# Nanobody variants against a Paenibacillus DUF4085 family protein

The target is a DUF4085 family protein from Paenibacillus.

Target sequence: MPGEIHSRVQFHDCTVTELLTGEEAVIRFDTSGGFTNMNKLTLIAPEIIKREGEIVGSYWLYQELYRIDNGYELHVLFYGENMPELIVRCEDILAEEE

Starting nanobody (both chains are numbered sequentially): QVQLVESGGGLAKPGGSLRLSCVATGTIDIILKRGWYRQAPGKDRELVAEIAPPNKIKYADSVKGRFTISRDDAKNAVYLQMSDLKSEDTAVYYCNIRTARREPGSYEKLTYWGQGTRVTVSS

All structures and binding changes here are computed predictions, not experimental observations.

## The sheet from Leu61 to Ile87

Binding to the target, given the binder mutations leucine 32 to isoleucine and proline 104 to arginine, is predicted to drop, so the starting design remains the incumbent, the best so far. Leu32 in CDR1 rests against the target's Leu61, Leu77 and Met83, while Pro104 in CDR3 has no lasting contact. The variant cannot be placed reliably, and neither mutation can be singled out.

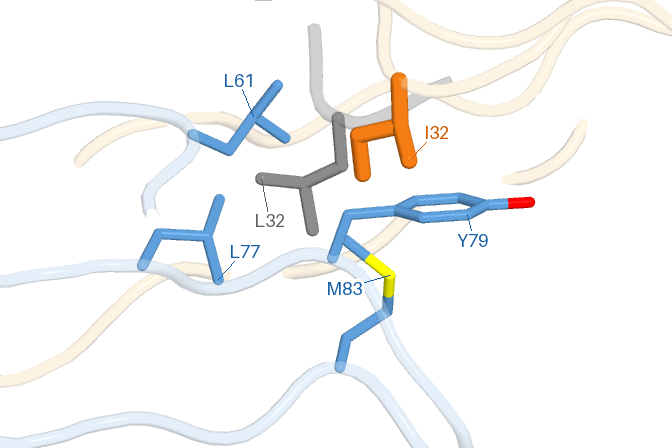
Leucine 32 to isoleucine near target Leu61, Leu77 and Met83, with the old side chain gray, the new one orange and target residues blue. Throughout, dashed lines are the polar contacts of just the one model drawn; some don't hold up in repeat predictions, and the text doesn't count them.

From what the model says, lysine 58 to tryptophan with tyrosine 107 to histidine likely has little effect on binding, and neither is kept. CDR2 position 58 only grazes target Tyr79 either way. In CDR3, His107 retains the tyrosine's hydrogen bonds to target Glu64 and His75 but loses Glu85 and Ile87, suggesting that a smaller polar ring can do part of the job.

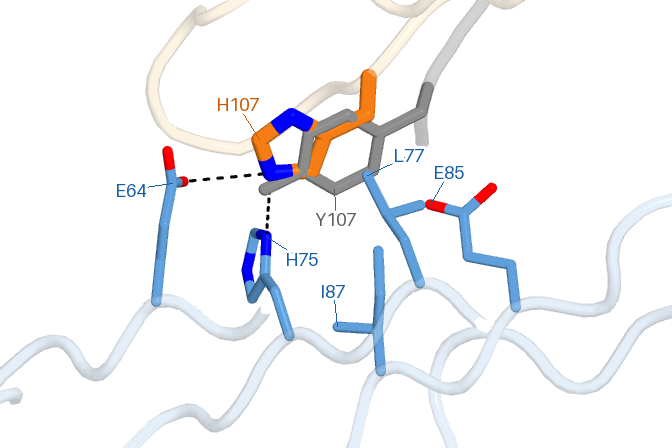
Tyrosine 107 to histidine, with target Glu64, His75, Leu77, Glu85 and Ile87.

Consider lysine 58 to threonine with serine 106 to arginine, which the model expects to worsen binding. Ser106 in CDR3 hydrogen-bonds to target Lys50. The variant's pose is uncertain, but arginine would bring a positive charge toward that lysine, a plausible cost.

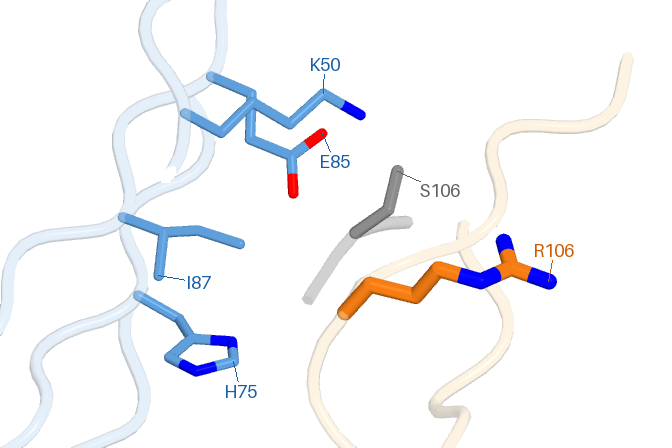
Serine 106 to arginine, with target Lys50, Glu85 and Ile87.

With isoleucine 30 to tyrosine and tyrosine 107 to asparagine in place, the target is predicted to be engaged worse than by the incumbent. Ile30 in CDR1 lies against target Tyr62 and Leu77. No dependable pose emerges; tyrosine may crowd that spot, and asparagine lacks a ring to cover target His75 and Leu77.

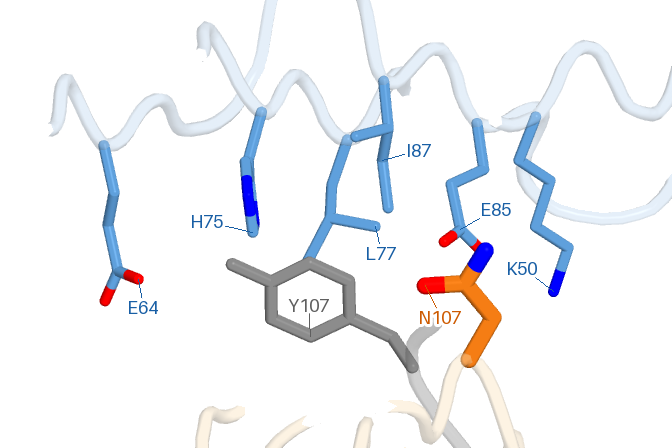
Tyrosine 107 to asparagine, with the variant laid onto the earlier design's pose, near target Glu64, His75 and Leu77.

After alanine 52 to aspartate and serine 106 to aspartate, the computed affinity is lower, and the pose is unresolved. Ala52 in CDR2 touches target Tyr79, where a carboxylate may be costly to bury. Asp106 could in principle pair with target Lys50, but target Glu85 is also nearby.

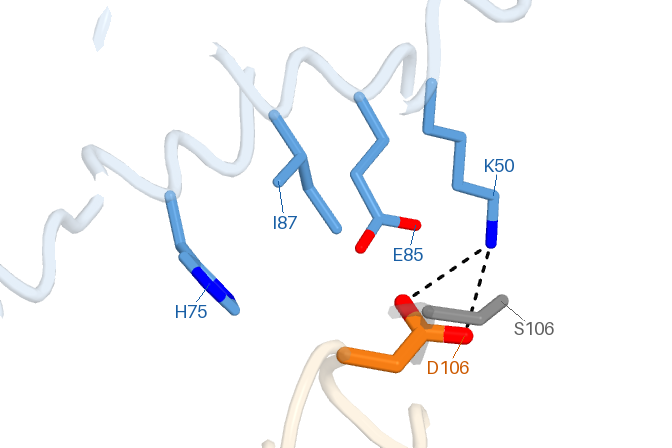
Serine 106 to aspartate, with target Lys50, Glu85 and Ile87.

Modelled binding, given isoleucine 30 to valine and serine 106 to arginine, drops sharply, with no reliable pose. Valine offers less surface to target Tyr62 and Leu77. Arg106 now appears in two losing variants, which casts suspicion on it without isolating it.

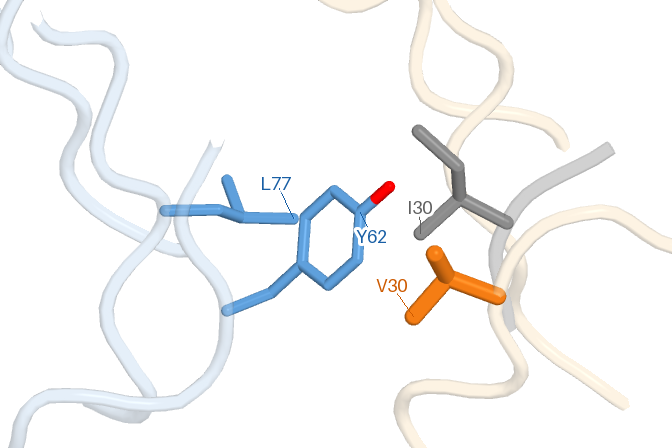
Isoleucine 30 to valine, with target Tyr62 and Leu77.

The model suggests that proline 53 to valine with tyrosine 107 to methionine likely diminishes binding. Pro53 in CDR2 meets target Leu61 and may stiffen its own loop. The new pose is uncertain, but methionine cannot reproduce the tyrosine's hydrogen bond to target Glu64.

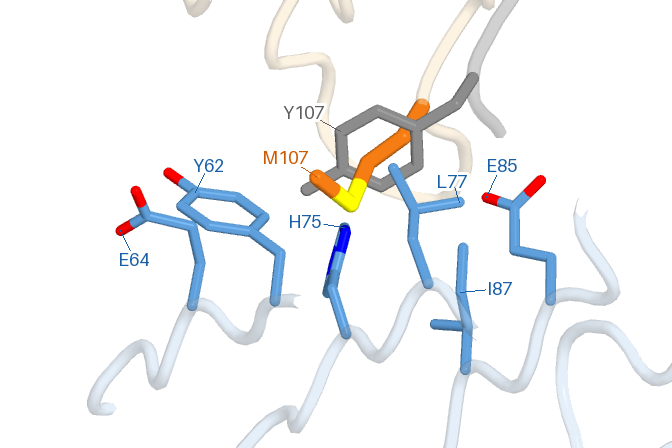
Tyrosine 107 to methionine, with target Glu64, His75 and Leu77.

Consider leucine 32 to threonine with glycine 105 to alanine, which is expected to worsen binding greatly and yields no settled pose. Threonine is probably too small and polar for the target's hydrophobic Leu61, Leu77 and Met83. Gly105 in CDR3 only skims target Ile49, Lys50 and Ile87, so its contacts explain little.

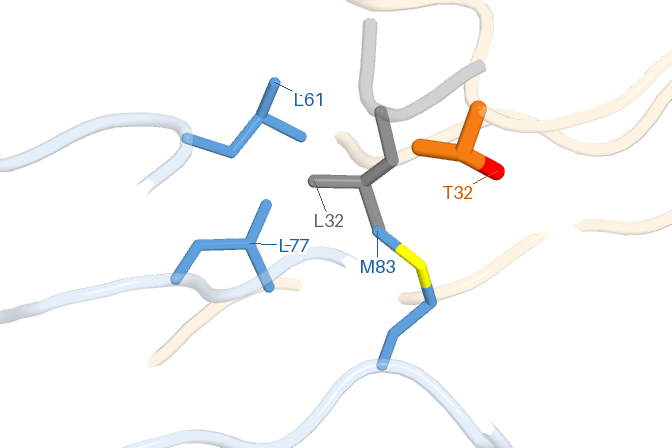
Leucine 32 to threonine, with target Leu61, Leu77 and Met83.

## The CDR3 tip, Glu73 and the target's N-terminus

With proline 104 to tryptophan and glycine 105 to arginine in place, the target is predicted to be engaged better, and this variant becomes the incumbent. Both positions previously made little or no contact. Trp104 now lies against target Met1 and Pro2, while Arg105 runs along target Ile49 and forms a salt bridge with Glu73. The added surface and charge pairing apparently outweigh the like charge of nearby target Arg89, though each mutation's share is unknown.

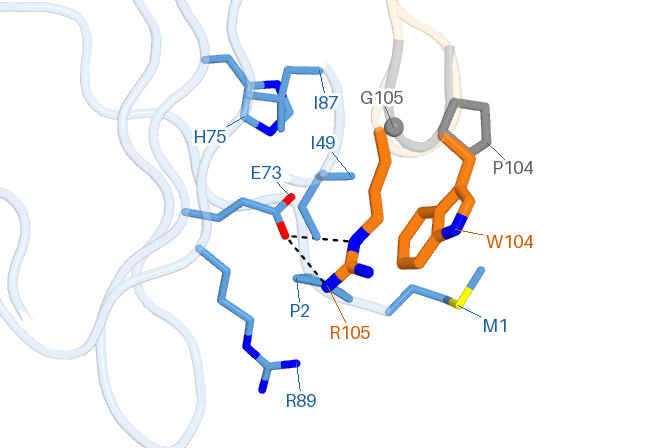
Glycine 105 to arginine and proline 104 to tryptophan, with target Met1, Pro2, Ile49, Glu73 and Arg89.

After leucine 32 to phenylalanine and arginine 105 to alanine, the predicted affinity is lower. The binder adopts a different pose, in which Phe32 keeps target Met83 but trades Leu61 and Leu77 for Asn82. Ala105 touches target His75, and the Glu73 salt bridge is gone. Either change could drive the loss.

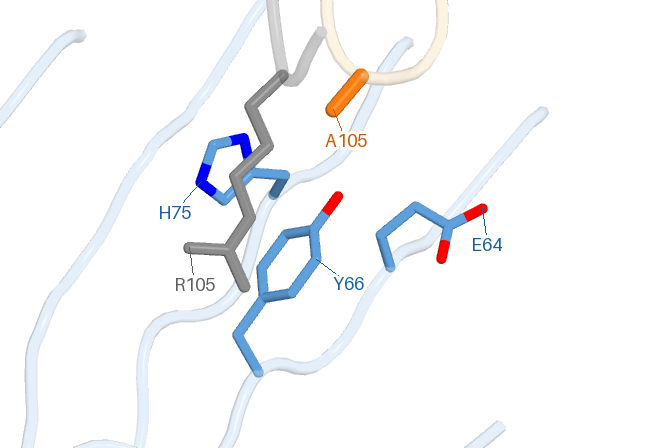
Arginine 105 to alanine, with the old binder laid onto the new pose, near target Glu64, Tyr66 and His75.

Binding, given leucine 32 to tryptophan and tryptophan 104 to leucine, is computed to fall steeply. The pose is unresolved, but tryptophan may be too bulky beside target Leu61 and Leu77, and leucine offers less surface to target Met1 and Pro2.

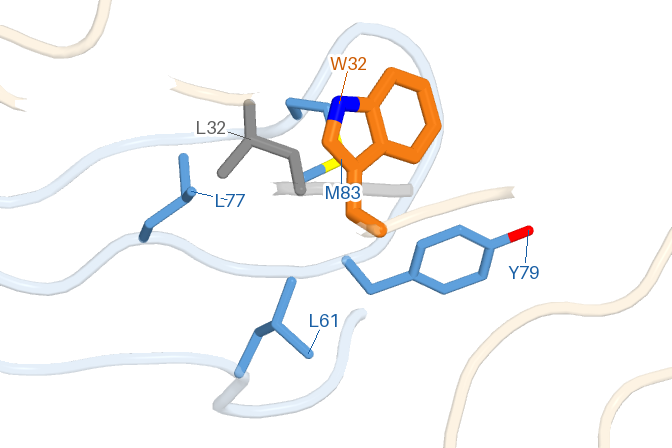
Leucine 32 to tryptophan, with target Leu61, Leu77 and Met83.

According to the model, isoleucine 30 to serine with arginine 105 to leucine likely diminishes binding severely, leaving no trustworthy pose. Serine would give up hydrophobic contact with target Tyr62, and leucine cannot pair with target Glu73.

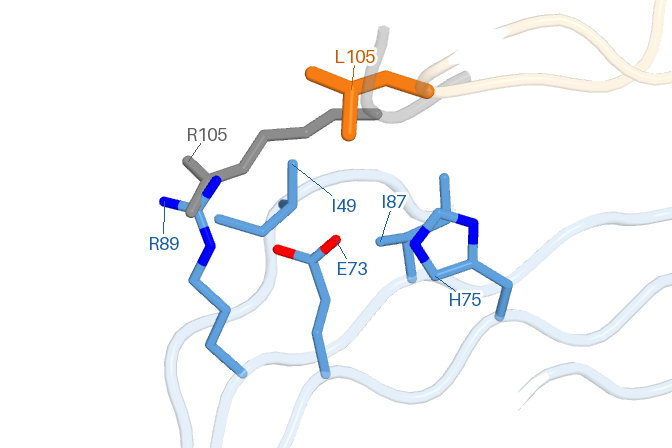
Arginine 105 to leucine, with target Ile49, Glu73 and Arg89.

## The surface around Tyr59, Glu64 and Tyr79

Consider proline 54 to isoleucine with tyrosine 107 to phenylalanine, which the model expects to worsen binding. In CDR2, Pro54 only brushes target Asp13, whereas Ile54 lies against Asp13, Tyr59 and Tyr79. Phe107 keeps much of the ring packing but loses the hydrogen bonds to target Glu64 and His75, and binder Glu50 loses its bond to target Tyr79. Extra packing seems not to repay the lost polar contacts.

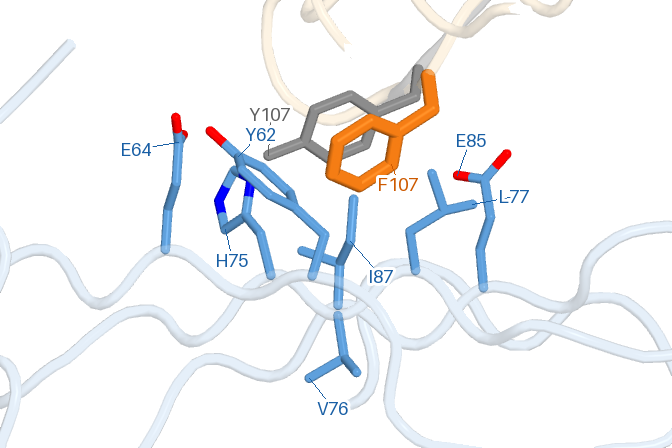
Tyrosine 107 to phenylalanine, with target Tyr62, Glu64, His75 and Leu77.

With arginine 34 to methionine and proline 54 to aspartate in place, predicted engagement is better than the incumbent's, and both mutations carry forward. CDR1 position 34 has no persistent target contact before or after. Asp54 hydrogen-bonds to target Tyr59, including through the backbone. Binder Lys33 and Pro53 gain target Tyr79, while Leu32 loses Leu61 and Leu77. The Tyr59 bonds are a plausible benefit, but Met34 may act indirectly.

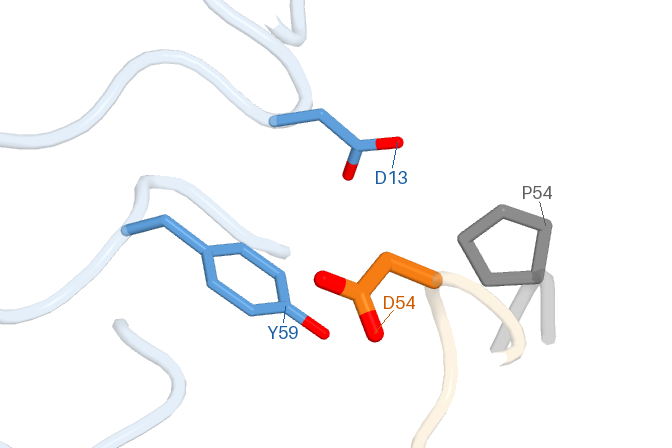
Proline 54 to aspartate, with the old binder laid onto the new pose, near target Asp13 and Tyr59.

After arginine 102 to lysine and tyrosine 107 to histidine, the modelled affinity is much lower, with no credible pose. Arg102 in CDR3 hydrogen-bonds to target Tyr62 and lies against Glu64; lysine keeps the charge but lacks the flat guanidinium group. His107 was tolerated earlier, which points toward Lys102, although the background has since changed.

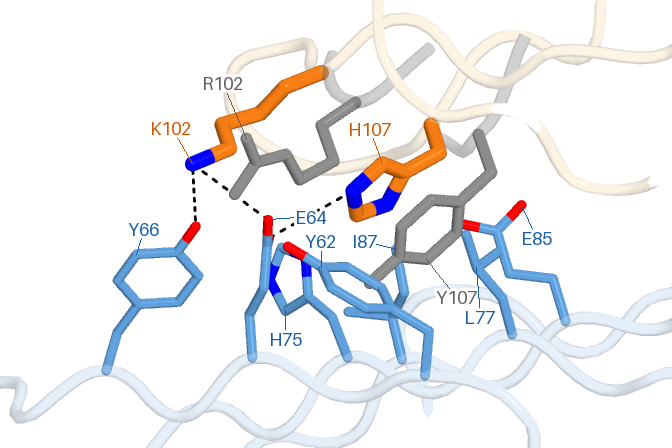
Tyrosine 107 to histidine and arginine 102 to lysine, with target Tyr62, Glu64 and His75.

Binding, given leucine 32 to isoleucine and arginine 98 to asparagine, is predicted to rise, making this the new incumbent. Leu32 had retained only target Met83; Ile32 adds Tyr79, and binder Ile30 gains target Leu61. In CDR3, Asn98 gives up the arginine's faint contact with target Met83. Hydrogen bonds from binder Asp54 to target Tyr59 and from Ser106 to target Lys50 disappear, so closer hydrophobic packing may explain the gain. Ile32 also appeared in the first, losing variant, so its partner mutation or background evidently matters.

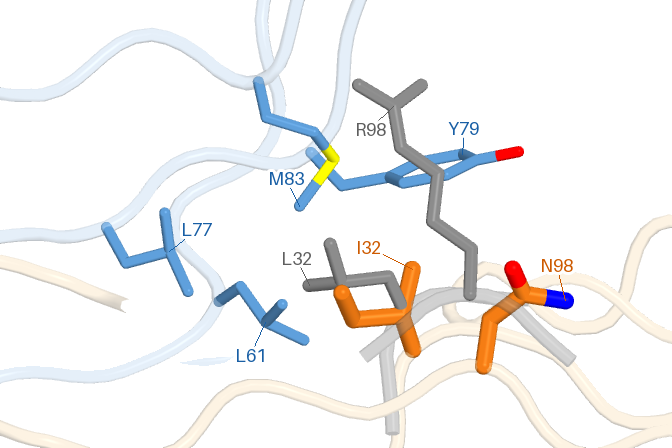
Leucine 32 to isoleucine and arginine 98 to asparagine, with target Leu61, Tyr79 and Met83.

From what the model says, proline 53 to tyrosine with serine 106 to asparagine likely diminishes binding greatly. Pro53 nestles among target Tyr59, Leu61 and Tyr79, with a backbone hydrogen bond to Tyr59, while Ser106 now makes only marginal contact. The variant's pose is uncertain, but tyrosine may not fit the proline's niche.

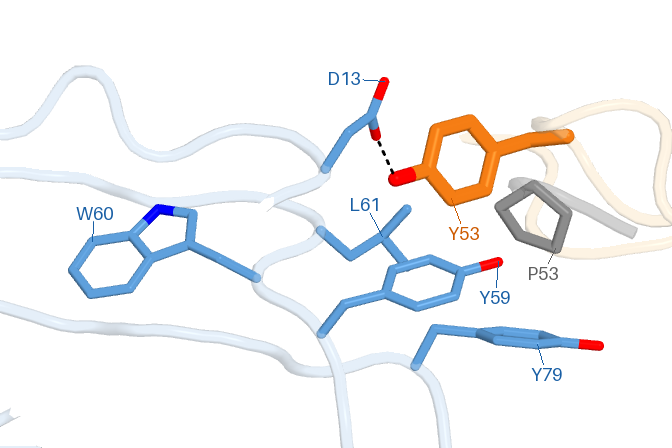
Proline 53 to tyrosine, with target Tyr59, Leu61 and Tyr79.

## The whole interface

The best design carries Ile32, Met34, Asp54, Asn98, Trp104 and Arg105. It is predicted to bind far better than the start, with moderate confidence in the modelled interface.

Final sequence: QVQLVESGGGLAKPGGSLRLSCVATGTIDIIIKMGWYRQAPGKDRELVAEIAPDNKIKYADSVKGRFTISRDDAKNAVYLQMSDLKSEDTAVYYCNINTARREWRSYEKLTYWGQGTRVTVSS

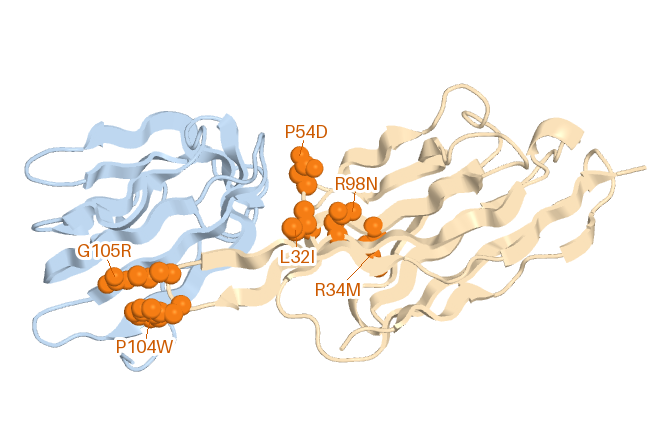
The final complex, with the target pale blue, the binder pale orange and side chains that differ from the start as orange spheres.

The predictions favor compact, nonpolar side chains over the target's Tyr59, Leu61, Tyr62, Leu77, Tyr79 and Met83. The binder supplies isoleucine at 30, isoleucine or leucine at 32, alanine at 52 and proline at 53, with Asp54 alongside target Tyr59.

In CDR3, they favor positive charges facing the target's glutamates: Arg102 with Glu4 and Glu64, Arg105 with Glu73, and Lys109 with Glu85. Position 104 suits a broad aromatic, with tryptophan finally covering target Pro2, Tyr66, Glu73 and His75. Position 107 suits a ring that can hydrogen-bond to target Glu64, preferably tyrosine.

Because every variant pairs two mutations, the cautions are inferences. The predictions argue against aromatic or small polar residues at binder positions 30 and 32, aspartate at 52, lysine at 102, and nonpolar or ringless residues at 107. They also discourage replacing Ile30, Pro53, Arg105 or Ser106.